# A nanobody interface with a PadR family regulator

The target is a DNA-binding transcriptional regulator of the PadR family from Streptomycetaceae. Its site combines a helical surface, including Tyr25, Leu28, Thr43 and Tyr47, with strands spanning Ile61 to Arg73. All structures and outcomes here are computed predictions, untested by experiment.

Target sequence: MADRQLHEPTRLVLTALADAPRHGYAILQEVLTITEGRTRMLTGTLYTALDRLLQQGLIRIDHEEVVAGRLRRSFALTEQGRHTLTEETARLRAGVTEAERRLALGAPQPKLRTNWGTA

Starting nanobody: QVQLVESGGGLVQAGGSLKVSCAASGRGFSTYDMAWFRQAPGKEREFVSGIGRGGDTYYADSVKGRFTISRDNTKNTVSLQMDSLKPEDTAVYYCAAYKDPSPDDPGFMATVYWGQGTQVTVSS

Predicted starting complex, target first:
């Protein structure tokens, strides 16, 4: 079944491409920045996500270049990719809002001084 | 492994058209992304056009609207139709095949197979 929500590596890759085209190394660095140092995405995980996103039409190859005799490829979001990320972002926001609402309802109440003692 | 042989290069007048082709031998042609690069004397090899294993195409800005890339997975060929040719299109055109990124440096492809190249000369 196609997942109704994006896998986190896939969402992170789309986020890393939301503002500019990037090659694979740059995507890894942006994921690290986006997650505030918590996620060092492995190369294999990155390219599995990129391959899936290409097949789904959510990203495209933006350009290729030869740098010091080696081939480098840069990726960009498609319009469909931007739309999908926007929808996923809205879904995540709704989930966070609901979780916060429920946590507030279950929060411990401060103990009140109930009775002035006798004595 | 794949071996690539380009053909169809030649001399053409500015404004003319030319088709270059790349024949691939070996198994797994359909699993490779294919591209054309070119190199003029004294310049670095530059990207011209690519076609993904899924059929999506992309072009360098300098050739958009004039060049058309296509592939035929049954004949194991990739072709580049070049229209409205200009003298600055003069170069050796190279076919390239690749599929896997480098595990050590994910900005780069692991292995790129190159053809021998075919000369395209556009006279003014």
């Amino acid at each position: 079944m196609a997942d109704r929500q994006l896998h986190e590596p896939t969402r992170l890759v789309l986020t890393a491409l939301a503002d500019a085209p990037r090659h694979g190394y740059a995507i890894l660095q942006e994921v690290l920045t986006i997650t505030e140092g918590r996620t060092r995405m492995l190369t294999g995980t990155l390219y599995t996500a990129l391959d899936r996103l290409l097949q789904q039409g959510l990203i495209r190859i933006d350009h290729e270049e030869v740098v010091a005799g080696r081939l480098r490829r840069s990726f960009a979001l498609t319009e469909q990719g931007r739309h999908t990320l926007t929808e996923e972002t809205a879904r995540l926001r709704a989930g966070v809002t609901e979780a916060e609402r429920r946590l507030a309802l279950g929060a411990p109440q401060p103990k009140l001084r109930t009775n002035w003692g006798t004595a | 492994q794949v071996q690539l042989v380009e053909s169809g290069g030649g001399l053409v007048q500015a404004g003319g058209s030319l088709k270059v082709s790349c024949a691939a031998s070996g198994r797994g042609f359909s699993t490779y992304d294919m591209a054309w690069f070119r190199q003029a004397p004294g310049k670095e090899r530059e990207f011209v056009s690519g076609i993904g294993r899924g059929g999506d195409t992309y072009y360098a800005d300098s050739v958009k609207g004039r060049f058309t890339i296509s592939r035929d997975n049954t004949k194991n060929t990739v072709s580049l139709q070049m229209d409205s040719l200009k003298p600055e299109d003069t170069a050796v055109y190279y076919c390239a095949a690749y599929k896997d990124p480098s595990p050590d440096d994910p900005g780069f492809m692991a292995t790129v197979y190159w053809g021998q190249g075919t000369q395209v000369t556009v006279s003014s």

Numbering is sequential along each chain and follows no antibody scheme. In the starting design, the nanobody's CDR3 loop touches both helices and strands, while CDR1, CDR2 and framework residues Phe37 and Phe47 meet the strands. Each round mutates the binder and compares the result with the parent, the best design so far.

## The binder surface facing the strands

In round 1, M109L is predicted to be unfavorable for binding. Met109, in CDR3, packs against target Leu71 and shares a backbone hydrogen bond with it. Leucine is also hydrophobic, yet the model cannot place the mutant reliably, and the contacts do not explain why. The starting design remains the parent.

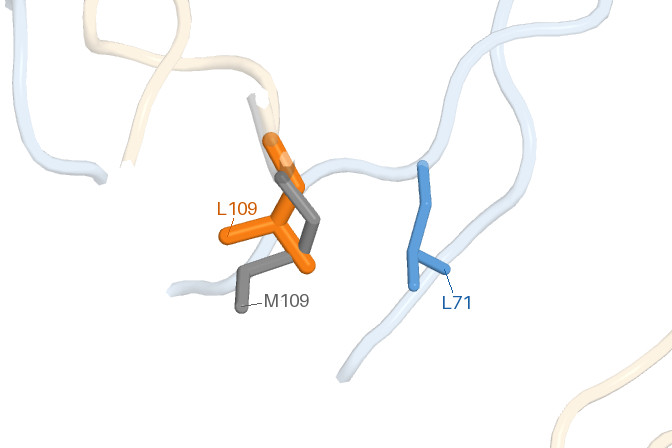
M109L beside target Leu71, with the old side chain in gray, the new one in orange and the target in blue. Dashes in these pictures mark polar contacts in a single prediction; the text goes by what most predictions agree on, which may be fewer bonds.

Round 2 tests Y98R, which is classed as strongly affinity-reducing in the prediction. Tyr98 of CDR3 hydrogen-bonds to target Glu64 and packs against both Glu64 and Leu71. Arginine might pair with the glutamate, but no dependable pose emerges. A flexible, charged chain probably substitutes poorly for the ring.

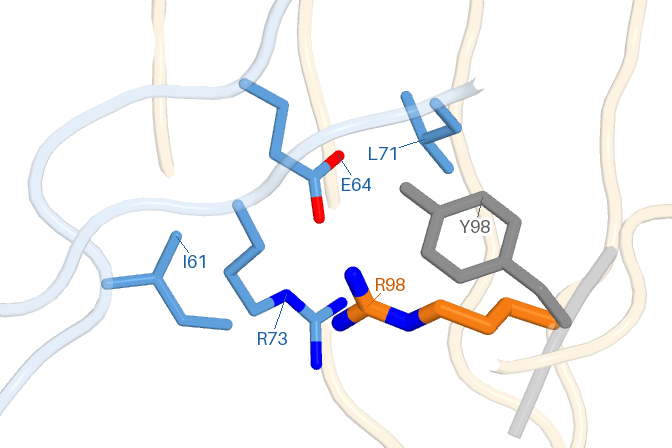
Y98R laid onto the parent's pose, with target Ile61, Glu64, Leu71 and Arg73.

According to the prediction, Y98D in round 3 makes the binder much worse at holding the target. Its placement is again uncertain. Aspartate likely offers too little surface to cover target Leu71 and would bring a negative charge near Glu64.

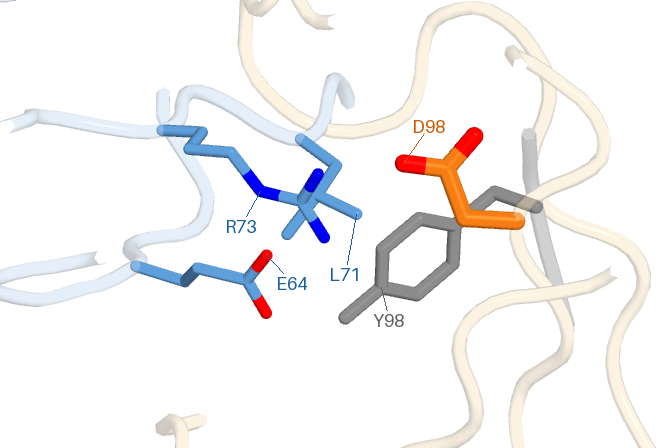
Y98D laid onto the parent's pose, with target Glu64, Leu71 and Arg73.

The computed outcome of D33S, in round 4, is a loss of target engagement. Asp33 of CDR1 forms a salt bridge with target Arg73, which the short, neutral serine cannot reproduce. That may be why the mutant finds no settled position.

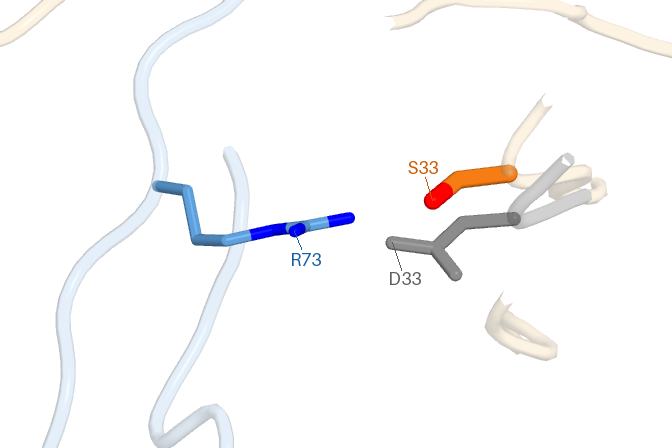
D33S beside target Arg73.

In round 5, Y58G appears to compromise modelled binding. Tyr58 of CDR2 lies against target Ile61 and Glu64 and hydrogen-bonds to Glu64 and Arg73. Glycine removes both ring and hydroxyl and may loosen the loop, leaving a complex that cannot be modelled with confidence.

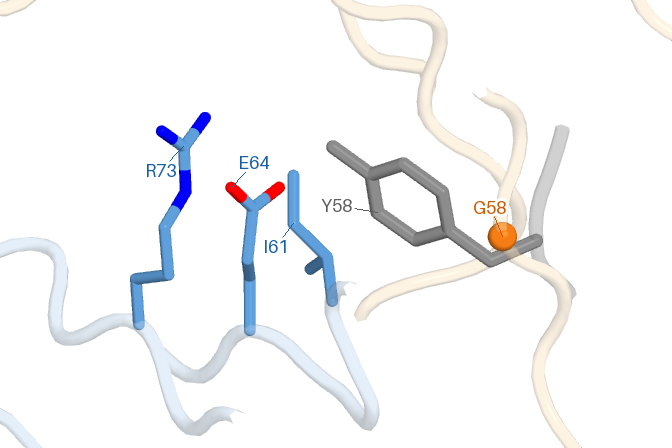
Y58G with target Ile61, Glu64 and Arg73.

Y98W, in round 6, is predicted to be unfavorable for binding, and its pose is unresolved. Tryptophan stays aromatic, but it is larger and carries its hydrogen-bond donor elsewhere. It probably cannot meet target Glu64 and Leu71 together as tyrosine does.

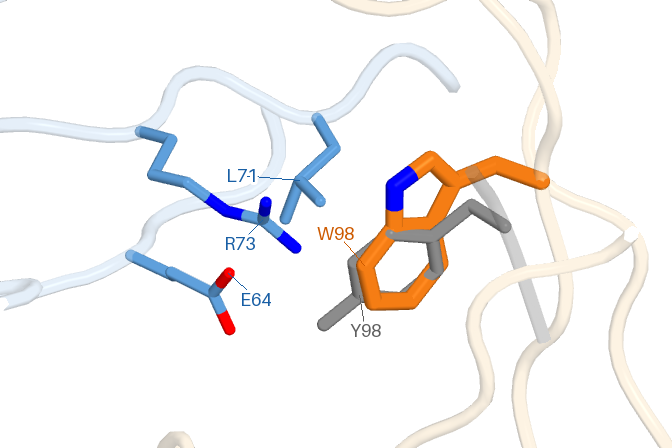
Y98W with target Glu64, Leu71 and Arg73.

The prediction for round 7 classes Y58T as affinity-reducing, with no reliable placement. Threonine keeps a hydroxyl but holds it close to the backbone. Together with the glycine result, this suggests that the position needs tyrosine's reach and packing surface to engage target Ile61, Glu64 and Arg73.

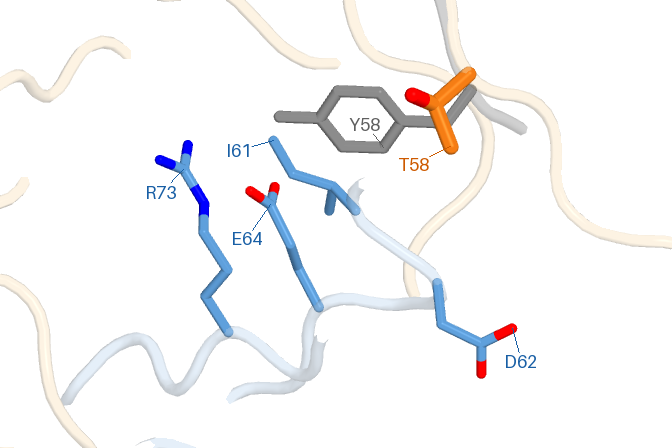
Y58T with target Ile61, Asp62, Glu64 and Arg73.

In round 8, Y98L is expected to leave the binder worse at holding the target. Leucine could pack on target Leu71 but cannot hydrogen-bond to Glu64, and the pose is uncertain. Every replacement tried here falls short, the charged ones most, suggesting a need for a neutral ring with a well-placed hydroxyl.

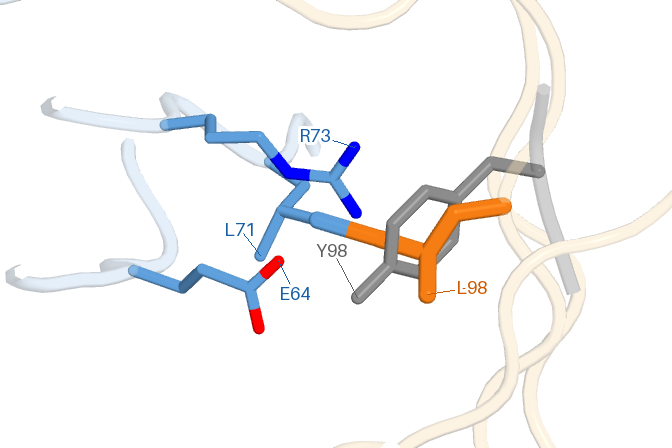
Y98L with target Glu64, Leu71 and Arg73.

For D33N, in round 9, the computed outcome is a loss of engagement, again without a trustworthy pose. Asparagine nearly matches aspartate in shape but is uncharged. Since serine also falls short, the negative charge facing target Arg73 is probably what matters. The parent is still the starting design.

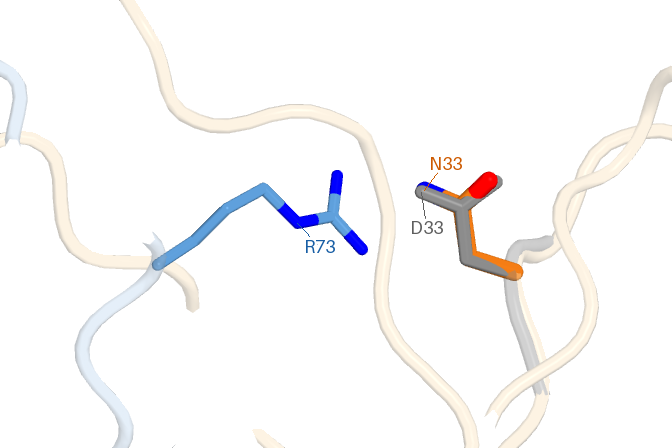
D33N laid onto the parent's pose, beside target Arg73.

## CDR3 between the helices and strands

In round 10, P101M appears to boost modelled binding greatly. Methionine packs on target Tyr47, as proline does, so much of the change lies elsewhere in the loop. Binder Pro106 gives up its packing and backbone hydrogen bond with Tyr47, and the backbone of binder Ser102 now bonds to that tyrosine. Binder Asp105 also gains packing and a salt bridge with target Arg70. Removing proline's backbone constraint plausibly lets CDR3 settle more closely across both surfaces. The P101M design becomes the parent.

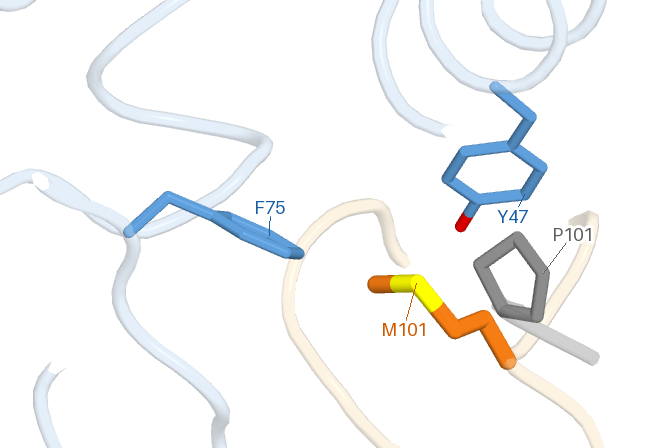
P101M with target Tyr47 and Phe75.

D100W, in round 11, is predicted to be highly unfavorable for binding. Binder Asp100 has no persistent contact with the target, so lost contacts cannot explain why the mutant lacks a stable placement. Aspartate may help shape CDR3, or tryptophan may be too bulky here.

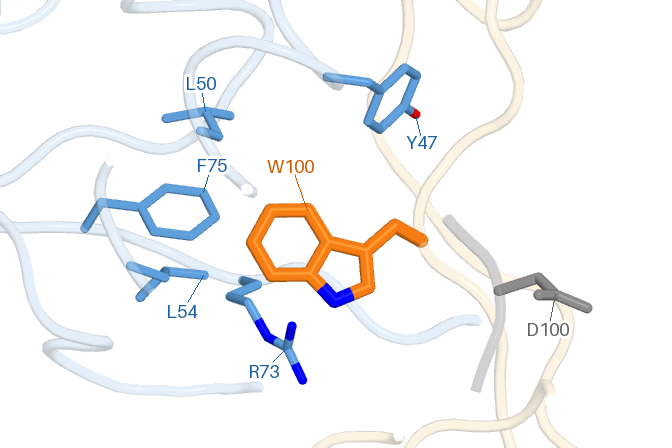
D100W with target Tyr47, Leu50, Leu54, Arg73 and Phe75.

Round 12 brings D105F, whose predicted class is strongly affinity-reducing. Phenylalanine might lie along target Arg70, but it cannot preserve the salt bridge made by binder Asp105. No convincing pose results, consistent with that charge pair helping to secure the loop.

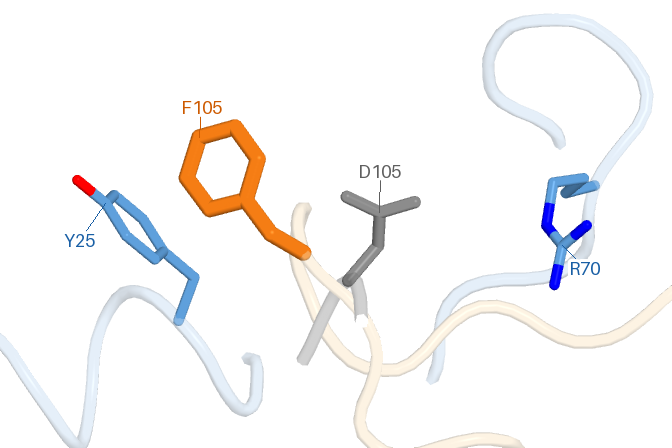
D105F with target Tyr25 and Arg70.

According to the prediction, P106L in round 13 makes the binder far worse at holding the target. In the parent, Pro106 packs on target Tyr25, Leu28 and Thr43 and forms a backbone hydrogen bond with Tyr25. Leucine still touches Tyr25 and Leu28 and reaches Tyr47, but loses Thr43 and the hydrogen bond. Proline's compact ring probably holds the backbone where these helices suit it, so a proline can be a constraint at one loop position and a support at another.

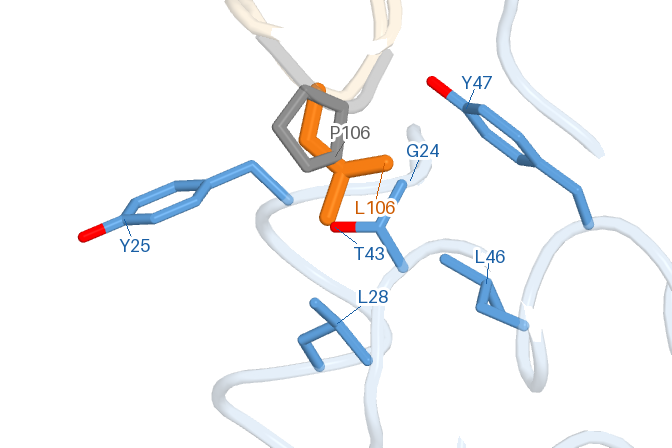
P106L with target Gly24, Tyr25, Leu28, Thr43, Leu46 and Tyr47.

## The flanks of the CDR3 loop

Round 14 returns to M109L, now on the P101M parent, and the computed outcome is improved engagement. Leucine keeps the packing and backbone hydrogen bond with target Leu71, while binder Met101 gains packing against target Arg73. The shorter side chain may leave room for Met101 to approach the arginine, an opportunity absent in round 1, when that residue is proline. The same mutation thus has opposite predicted effects in different backgrounds. P101M+M109L becomes the parent.

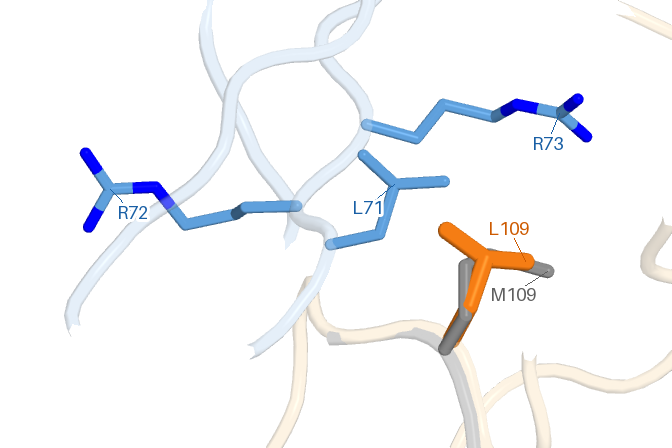
M109L with target Leu71, Arg72 and Arg73.

Repeated on this parent in round 15, D100W appears to compromise modelled binding severely. Asp100 still makes no lasting target contact, and the mutant again cannot be positioned reliably. The agreement between backgrounds suggests an indirect effect, perhaps on the loop's shape.

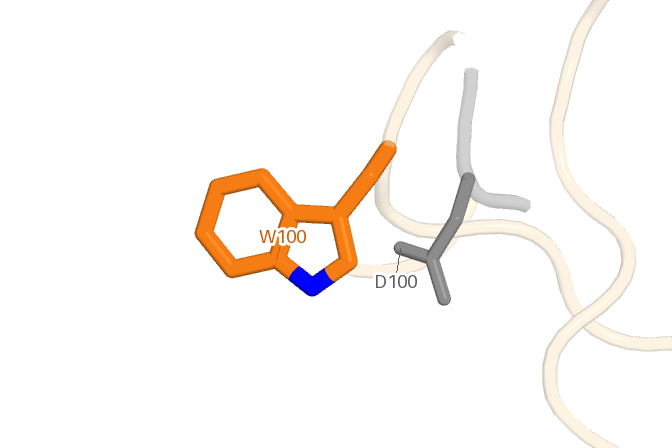
D100W, with no target residue near enough to be drawn.

In round 16, V112L is predicted to be very unfavorable for binding. Val112 of CDR3 packs against target Leu71, and the leucine mutant has no well-defined pose. The longer side chain may crowd a patch already shared with binder Phe37, Tyr98 and Leu109, or the backbone may prefer valine's branching.

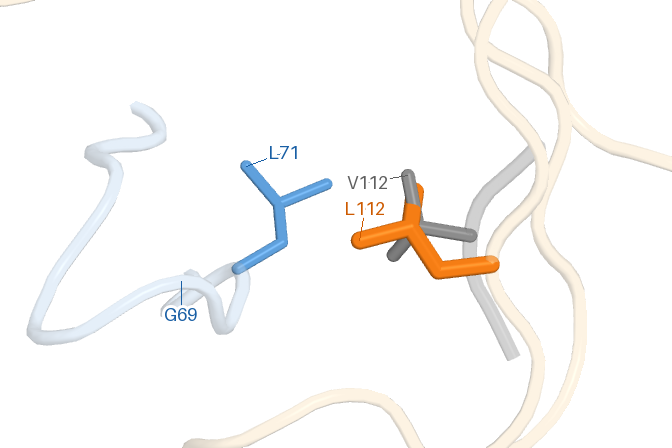
V112L with target Gly69 and Leu71.

The prediction for round 17 classes L109Y as strongly affinity-reducing. Tyrosine retains the packing and backbone bond with target Leu71 and adds packing and a hydrogen bond with Arg73. Binder Met101, however, loses its contact with that arginine. The larger ring seems to displace a more useful neighbor, so new contacts need not mean a better fit. The parent is retained.

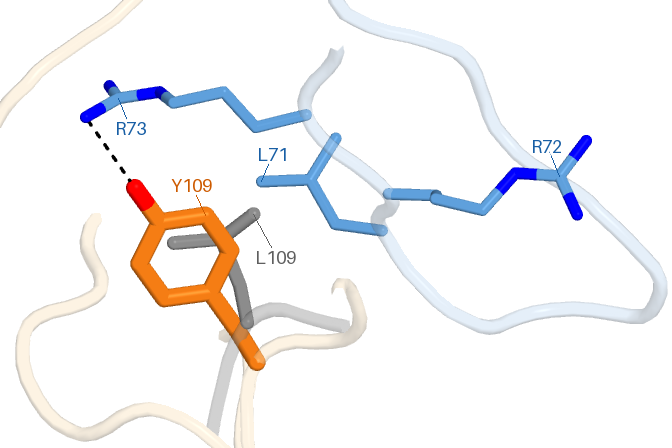
L109Y with target Leu71, Arg72 and Arg73.

## What the target asks of a binder

The best design overall is P101M+M109L. It is predicted to bind far better than the starting nanobody, although its modelled interface is only moderately confident.

Final nanobody: QVQLVESGGGLVQAGGSLKVSCAASGRGFSTYDMAWFRQAPGKEREFVSGIGRGGDTYYADSVKGRFTISRDNTKNTVSLQMDSLKPEDTAVYYCAAYKDMSPDDPGFLATVYWGQGTQVTVSS

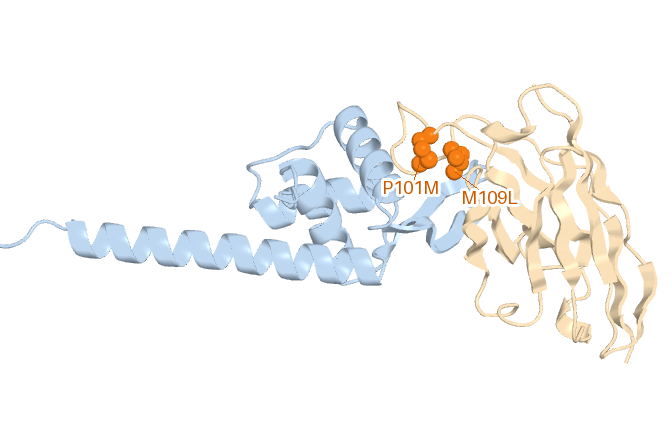
The final complex, with the target in pale blue, the binder in pale orange and the mutated side chains as orange spheres.

Along the strands, the predictions favor tyrosines at binder positions 58 and 98, each combining ring packing with a hydrogen bond to target Glu64. They also favor aspartates at 33 and 105, opposite target Arg73 and Arg70. Target Leu71 is best served by modest hydrophobic side chains: valine at 112 and, once Met101 is present, leucine at 109. Binder Phe37, Phe47 and Phe108 add packing here but remain untested by mutation.

Toward the helices, the predictions favor a flexible, hydrophobic methionine at 101, spanning target Tyr47 and Arg73, and a rigid proline at 106 against target Tyr25, Leu28 and Thr43. They disfavor neutralizing the paired aspartates, shortening Tyr58, replacing Tyr98 (especially with a charged residue), and adding bulk at 106, 109 or 112. Tryptophan at 100 is also best avoided, even though the aspartate it replaces has no steady contact with the target.